# Designing a minibinder against PTS glucose transporter subunit IIA

This site on PTS glucose transporter subunit IIA from Actinomycetes posed a problem of mixed chemistry. Its hydrophobic side chains lay among histidines, acidic residues and a lysine, so a binder had to cover nonpolar surface while accommodating groups that are costly to strip of water.

Target sequence: MTVRVTAPLAGRVAPLSTVPDSVFAEQMLGSGVAIEPAAGRLDVVAPIPGSIAKLHPHAFVVVGDDGAGVLVHLGIDTVELGGTAFEVHAAEGDAVAAGDTVVTMDADVVRERGLPAVCPVVLMESEPDGTAEHAAGEVRPGDPLFTWDG

Starting minibinder, 79 residues: MSKEELKELLYVVYRKEFEMKLGEFPDEEIERMLEKHMKKIEKKLEEGIDEETKEKIIKVLEKYPEARERVIKYFEEQQ

Backbone model:
């Protein structure tokens, strides 16, 4: 079974290894990519269909019908913002389709606070380098981002 | 500080780092991923920890200055 993960926000794809956080850069939570977000306020959408298992202003996890969980983490150390820069539009337990808006992120506010705005998108518990078909360059919400052959 | 105290210190730090990413809560997934990570560190401590791993650990500790100082001293004493 191949899980197909789509871009949850607009931006430029970067390798996880470039993220300035060792947990993500060393793939401790799983394999995937990062997205350096576009400027301004961005809709952040579900990257796969499923249910929202975890939801915080700065991060959420969607679990698909096959049990695969995708973490979308908005910026680095952004839990410290206490919800500033983010507006939540969903709740834990919600069923979502890929492309449904979950959070709005103001990437400019994150950068003004001196935090990295880059957003890891990770297939949770996947092996290091266990994802494939990584997008490159610019993506928009819903574009193919990567795959996982769990 | 002893090897056991180092492992306990790193457990606390990595748990906090994982919880910052995934949310505050007891969680089977966080515990599973943290245990896997700590087993890798423990194995390296038993086999002789390499410079690359030391650097990565010290980098995570940049936000924890008292812990960082203790860990740097530990690594210096093992050399």
């Amino acid at each position: 079974m191949t899980v197909r993960v789509t871009a949850p926000l607009a931006g430029r794809v970067a390798p996880l290894s470039t993220v300035p956080d060792s947990v993500f850069a060393e793939q401790m939570l799983g394999s995937g990519v990062a997205i350096e977000p576009a400027a301004g306020r961005l809709d952040v959408v579900a990257p796969i269909p499923g249910s929202i298992a975890k939801l915080h202003p700065h991060a959420f996890v969607v679990v698909g019908d096959d049990g695969a969980g995708v973490l979308v983490h908005l910026g680095i150390d952004t839990v410290e913002l206490g919800g500033t820069a983010f507006e939540v539009h969903a709740a834990e337990g919600d069923a979502v389709a890929a492309g449904d808006t979950v959070v709005t992120m103001d990437a400019d506010v994150v950068r003004e606070r001196g935090l990295p705005a880059v957003c890891p998108v990770v297939l949770m518990e996947s092996e290091p380098d266990g994802t494939a078909e990584h997008a490159a360059g610019e993506v928009r919400p819903g574009d193919p981002l990567f795959t996982w052959d769990g | 500080m002893s090897k056991e105290e180092l492992k306990e210190l790193l457990y606390v730090v990595y748990r906090k780092e994982f919880e910052m990413k995934l949310g505050e809560f007891p969680d089977e997934e966080i515990e599973r991923m943290l245990e896997k990570h700590m087993k890798k560190i423990e194995k390296k401590l038993e086999e002789g920890i390499d410079e690359e791993t030391k650097e990565k650990i010290i980098k995570v500790l940049e936000k924890y200055p008292e812990a960082r100082e203790r860990v740097i001293k530990y690594f210096e004493e093992q050399q």

All structures and binding outcomes described here came from computation, not experiment. Each design was made from, and compared with, the best one so far, called the template.

## Helix 2 and the target's Met28 and Lys54

I30E with H37V, both in helix 2, was predicted to improve binding and became the template. Binder Ile30 had lacked a stable partner, whereas Glu30 formed a salt bridge with target Lys54. Val37 lay against target Met28, as the histidine had. Either the new charge pair or the more nonpolar contact could have helped.

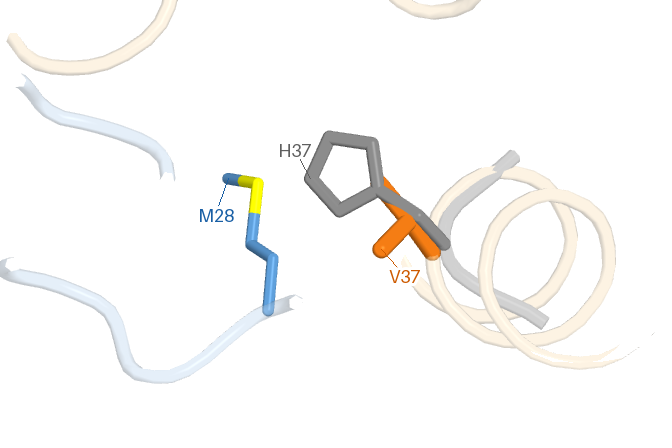
H37V is shown beside target Met28, with the old side chain gray, the new one orange and the target blue. Only one of the repeated predictions is pictured each time, with dashes for its possible hydrogen bonds; a bond that most other predictions lack is treated as absent in the text.

## Helix 1 and its neighbours

K21V with D27E came out behind in the prediction. In helix 1, binder Lys21 had paired with target Asp21 while lying against target Val23, Phe24, Leu29 and His73. Valine kept only Val23 and Phe24, suggesting that reach and charge mattered. In the binder's loop, Glu27 lost a marginal contact with target Lys54.

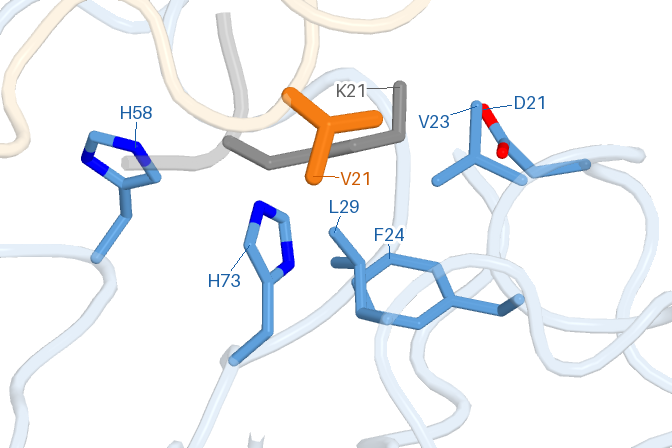
K21V is shown among target Asp21, Val23, Phe24, Leu29 and His73.

E17P with E24S was predicted to impair binding severely, and the binder could not be placed reliably. Binder Glu17 had sat near target Asp21, while loop residue Glu24 had no lasting contact. Proline, which lacks a backbone amide hydrogen, may have disrupted helix 1.

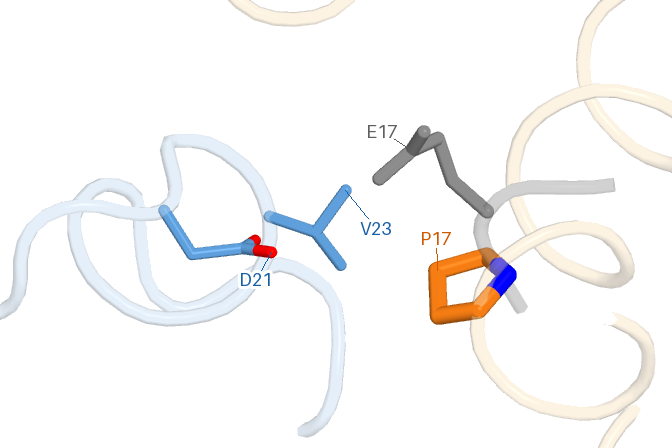
E17P is shown near target Asp21 and Val23.

F18P with E30Q came out far behind in the prediction, with no dependable binding geometry. The edits removed the binder ring that had covered target Val23, Met28 and Leu29, and the charge facing target Lys54. Helix distortion may have compounded these losses.

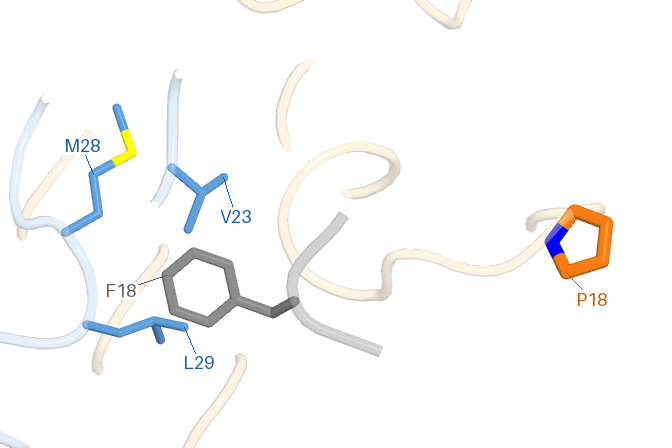
F18P is overlaid on the template's pose beside target Val23, Met28 and Leu29.

K21N, E29V and R32I together were predicted to diminish binding sharply. The binder's position became uncertain, plausibly because its Lys21 and Arg32 had supplied salt bridges to target Asp21 and Glu125, respectively.

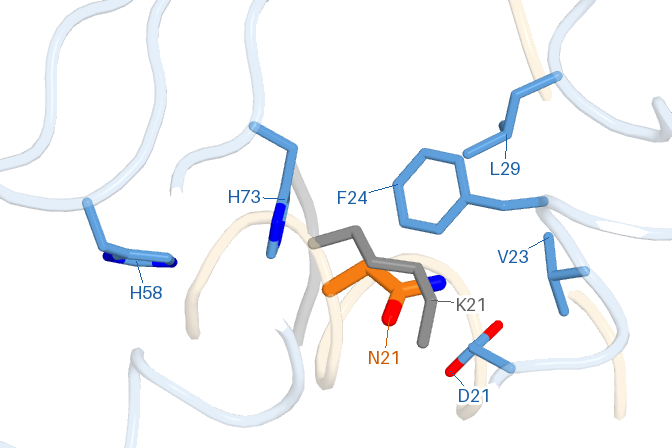
K21N is shown with target Asp21, Val23, Phe24 and His73.

F18Y with E30D was predicted to impair binding greatly. The binder shifted, and its Tyr18 met target Met124 instead of Val23, Met28 and Leu29. Binder Asp30 retained the salt bridge to target Lys54. The added hydroxyl may have suited the nonpolar patch poorly, although the shorter acid could also have contributed.

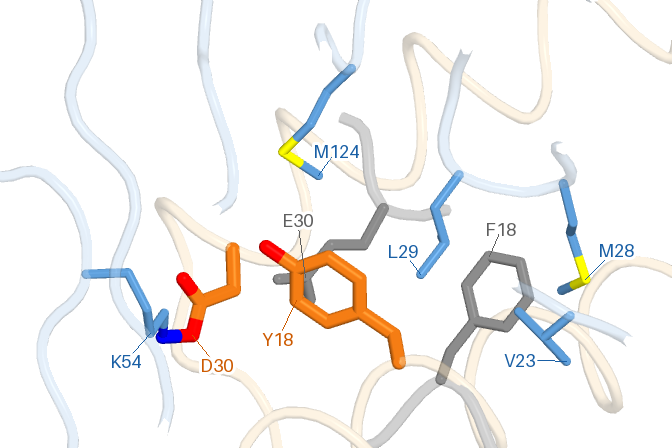
F18Y and E30D are shown with target Val23, Met28, Leu29, Lys54 and Met124.

## The loop and its flanking helices

M33I with E46D, both in helix 2, came out ahead in the prediction and was carried forward. Binder Met33 had touched target Leu29 and Glu125, whereas Ile33 rested on target Met124. Binder position 46 stayed clear of the target. In the binder's loop, Gly23 gained a backbone hydrogen bond to target His56 and Glu24 a salt bridge to target Lys54, while binder Leu22 lost its bonds to both. The branched isoleucine may have encouraged this reseating.

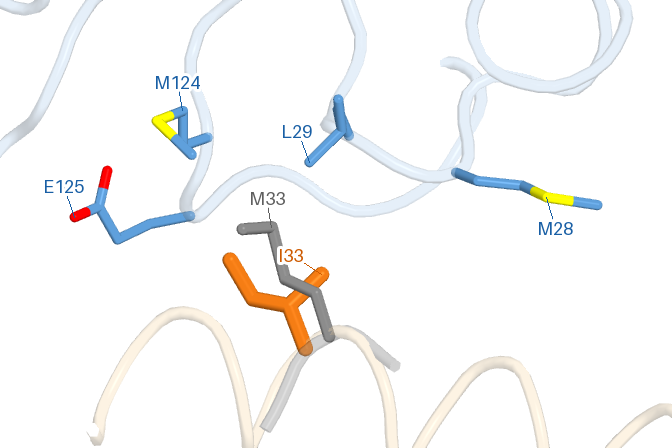
M33I is shown with target Met28, Leu29, Met124 and Glu125.

E17H with V60I was predicted to diminish binding greatly, and no convincing complex emerged. Binder Glu17 had lain on target Val23 near Asp21, and Val60 in helix 3 had only grazed target Ser22. These contacts did not explain so large a loss.

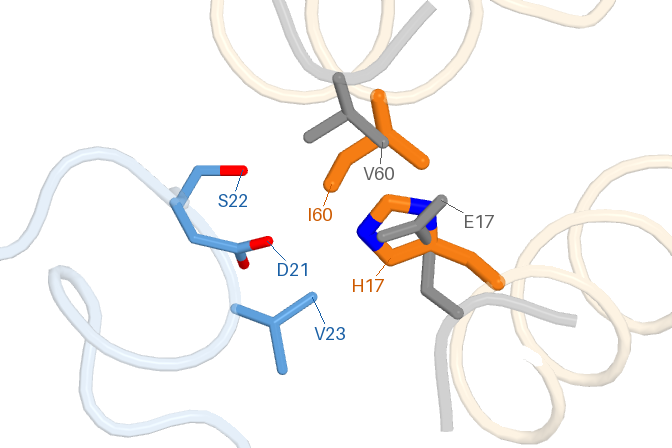
E17H and V60I are shown near target Asp21, Ser22 and Val23.

E17Q with E24G came out far behind in the prediction. Binder Gln17 kept its contact with target Val23 and removed the like-charge pairing with target Asp21. Gly24, however, gave up the salt bridge to target Lys54 and a hydrogen bond to target His56, and may also have loosened the loop.

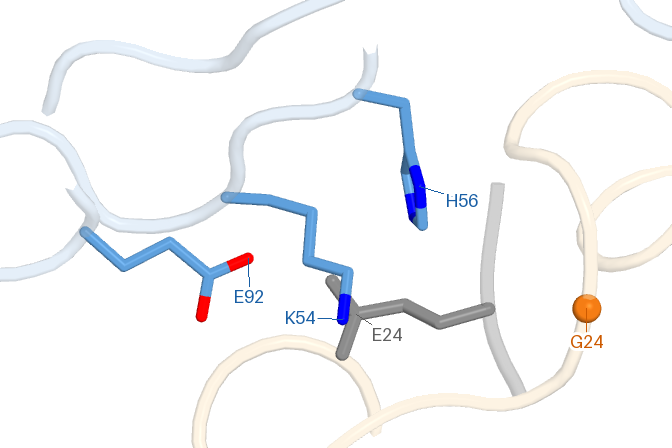
E24G is shown with target Lys54, His56 and Glu92.

The combination of E17D, L22Y and K63N was predicted to impair binding severely, leaving the binder's placement unresolved. Binder Lys63 in helix 3 had paired with target Asp21 and Asp77, which neutral asparagine could not reproduce. Tyrosine may also have been too bulky where binder Leu22 had met target Lys54.

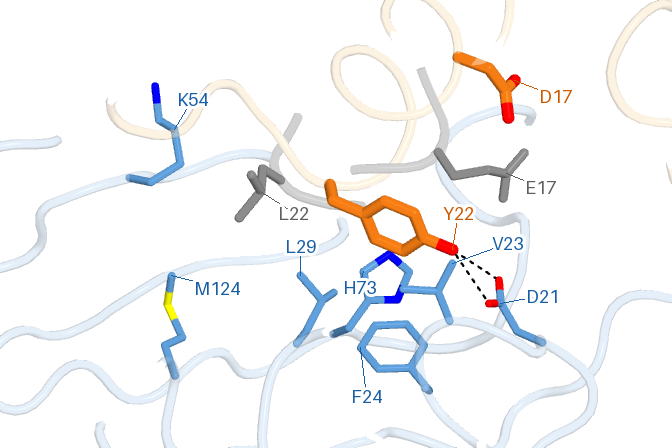
L22Y and E17D are shown with target Asp21, Val23, Leu29, Lys54 and Met124.

D27F with K59E was predicted to diminish binding sharply. Binder Phe27 reached target Ala53, Lys54, Val61 and Met124 but forfeited the aspartate's salt bridge to Lys54. In helix 3, Glu59 brought negative charge near target Glu26. The electrostatic costs may have outweighed the added packing.

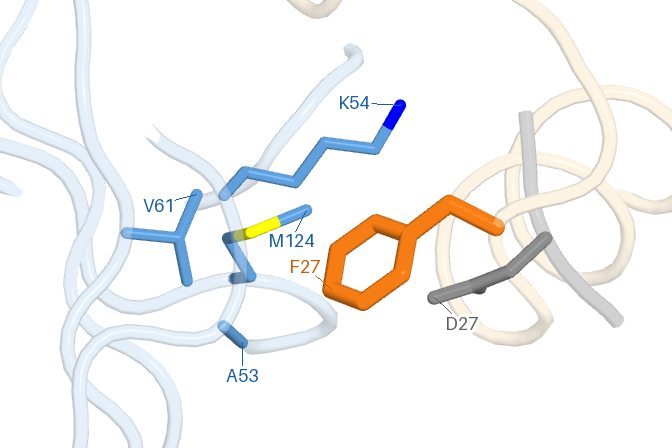
D27F is shown against target Ala53, Lys54, Val61 and Met124.

## Around the target's Leu29 and Met124

F18I with I33V came out far behind in the prediction. Binder Ile18 lost the ring's contacts with target Val23, Met28 and Leu29, while Val33 left target Met124 and only skimmed nearby residues. Both smaller side chains probably fell short of the hydrophobic surface.

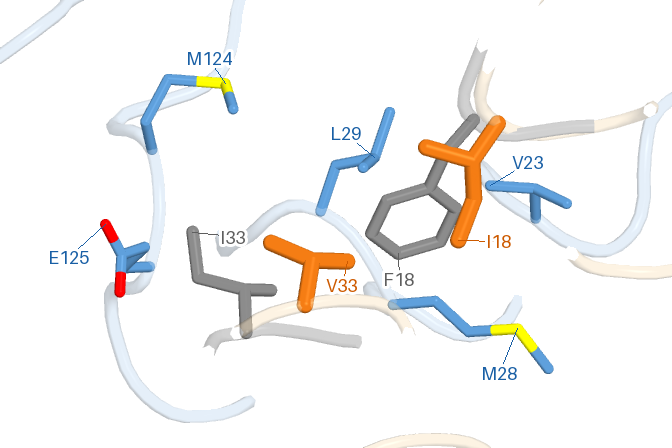
I33V and F18I are shown with target Val23, Met28, Leu29, Met124 and Glu125.

P26L, E29M and I58L were together predicted to boost binding, and all entered the template. In helix 2, binder Met29 replaced an acid close to target Glu125 and nestled against that residue and target Met124. Binder Leu26 brushed target Lys54, Leu58 made no persistent contact, and Leu22 regained backbone hydrogen bonds to target Lys54 and His56. Trading repulsion for packing was a plausible explanation, though no edit was tested alone.

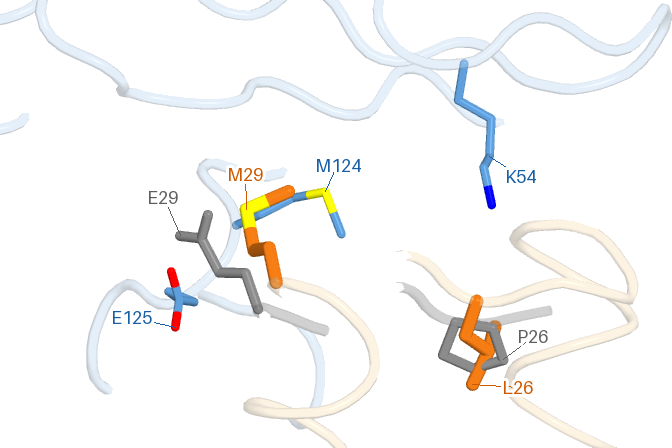
E29M and P26L are shown with target Lys54, Met124 and Glu125.

## Around the target's Asp21 and Met28

K21R with K40M came out about level in the prediction, so the template was retained. Binder Arg21 preserved the salt bridge to target Asp21 and the packing against target Val23, Phe24 and His73, consistent with either long cation fitting. Met40 in helix 2 lost only a faint contact with target Glu127.

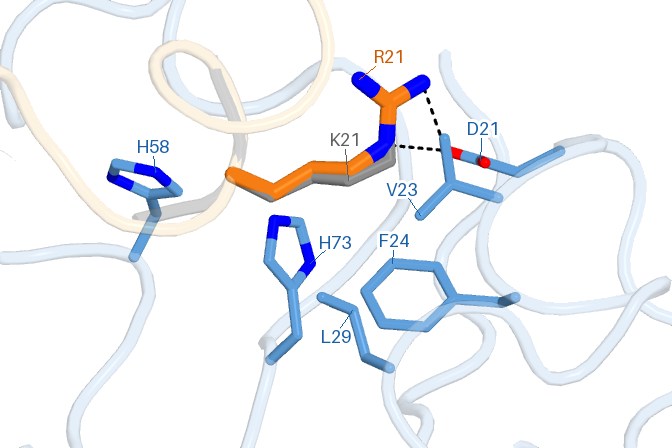
K21R is shown among target Asp21, Val23, Phe24 and His73.

I33H with V60K was predicted to impair binding greatly. In this template, binder Ile33 had covered target Leu29, Met124 and Glu125. Histidine kept Leu29 and hydrogen-bonded to the target backbone at Met28 and Met124, but binder Arg32 lost its salt bridge to target Glu125. Binder Lys60 made only glancing contacts. The new polar bonds apparently did not repay the lost packing and charge pairing.

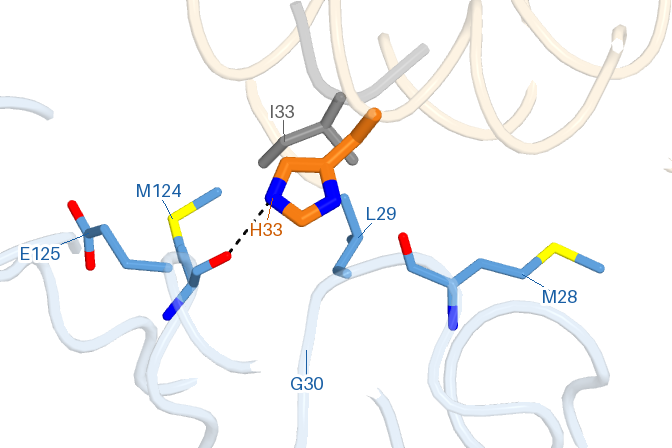
I33H is shown with target Met28, Leu29, Met124 and Glu125.

K21Q with K59R came out behind in the prediction. Binder Gln21 exchanged the lysine's salt bridge for hydrogen bonds to target Asp21 and Asp77, and binder Met20 lost hold of target His58 and Val79. Although Arg59 gained a salt bridge to target Glu26, the result again suggested a preference for positive charge at binder position 21.

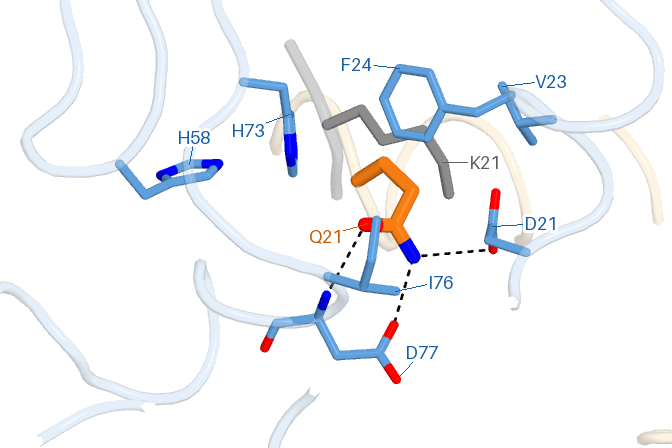
K21Q is shown with target Asp21, Phe24, His58, His73 and Asp77.

Y14E, E17L and K59E were predicted to diminish binding severely and gave no trustworthy arrangement of the chains. In helix 1, an acid replaced the binder ring that had rested on target Met28. Added negative charge near an acidic surface may also have hurt.

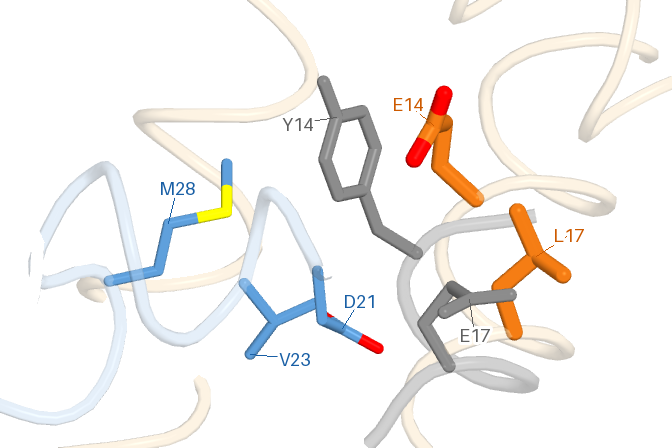
E17L and Y14E are shown near target Asp21, Val23 and Met28.

## The interface as a whole

The best design carried P26L, E29M, I30E, M33I, H37V, E46D and I58L. It came out far ahead of the start in the prediction, with a confidently modelled interface.

Final sequence: MSKEELKELLYVVYRKEFEMKLGEFLDEMEERILEKVMKKIEKKLDEGIDEETKEKILKVLEKYPEARERVIKYFEEQQ

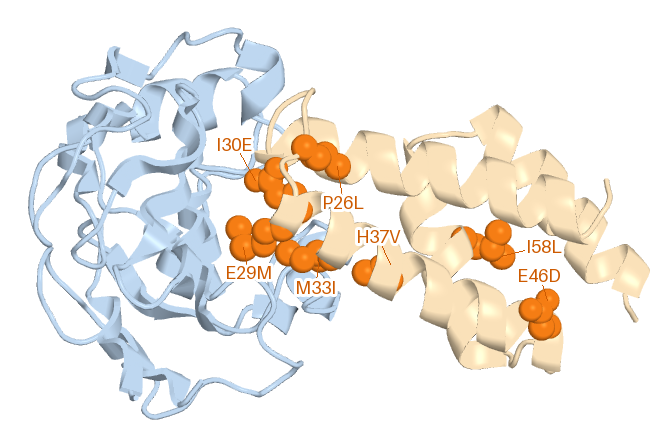
The final complex is shown with the target pale blue, the binder pale orange and side chains that differ from the start as orange spheres.

Because edits always came in groups, individual preferences remained inferences. The predictions favored hydrophobic cover over target Met28, Leu29 and Met124, supplied by the binder's aromatic Tyr14 and Phe18 and nonpolar Leu22, Met29, Ile33 and Val37. They also favored a long cation, lysine or arginine, at binder position 21, facing target Asp21. Complementary charges surrounded this core: binder Glu30 against target Lys54, Arg32 against target Glu125, and Lys63 against target Asp21 and Asp77.

The predictions disfavored proline in helix 1, replacements for binder Phe18, neutral residues at binder position 21, smaller or polar ones at 33, an acid at 59, and removal of the loop acids at 24 and 27. They also supported keeping binder Glu17: despite its closeness to target Asp21, every design that replaced it came out far behind.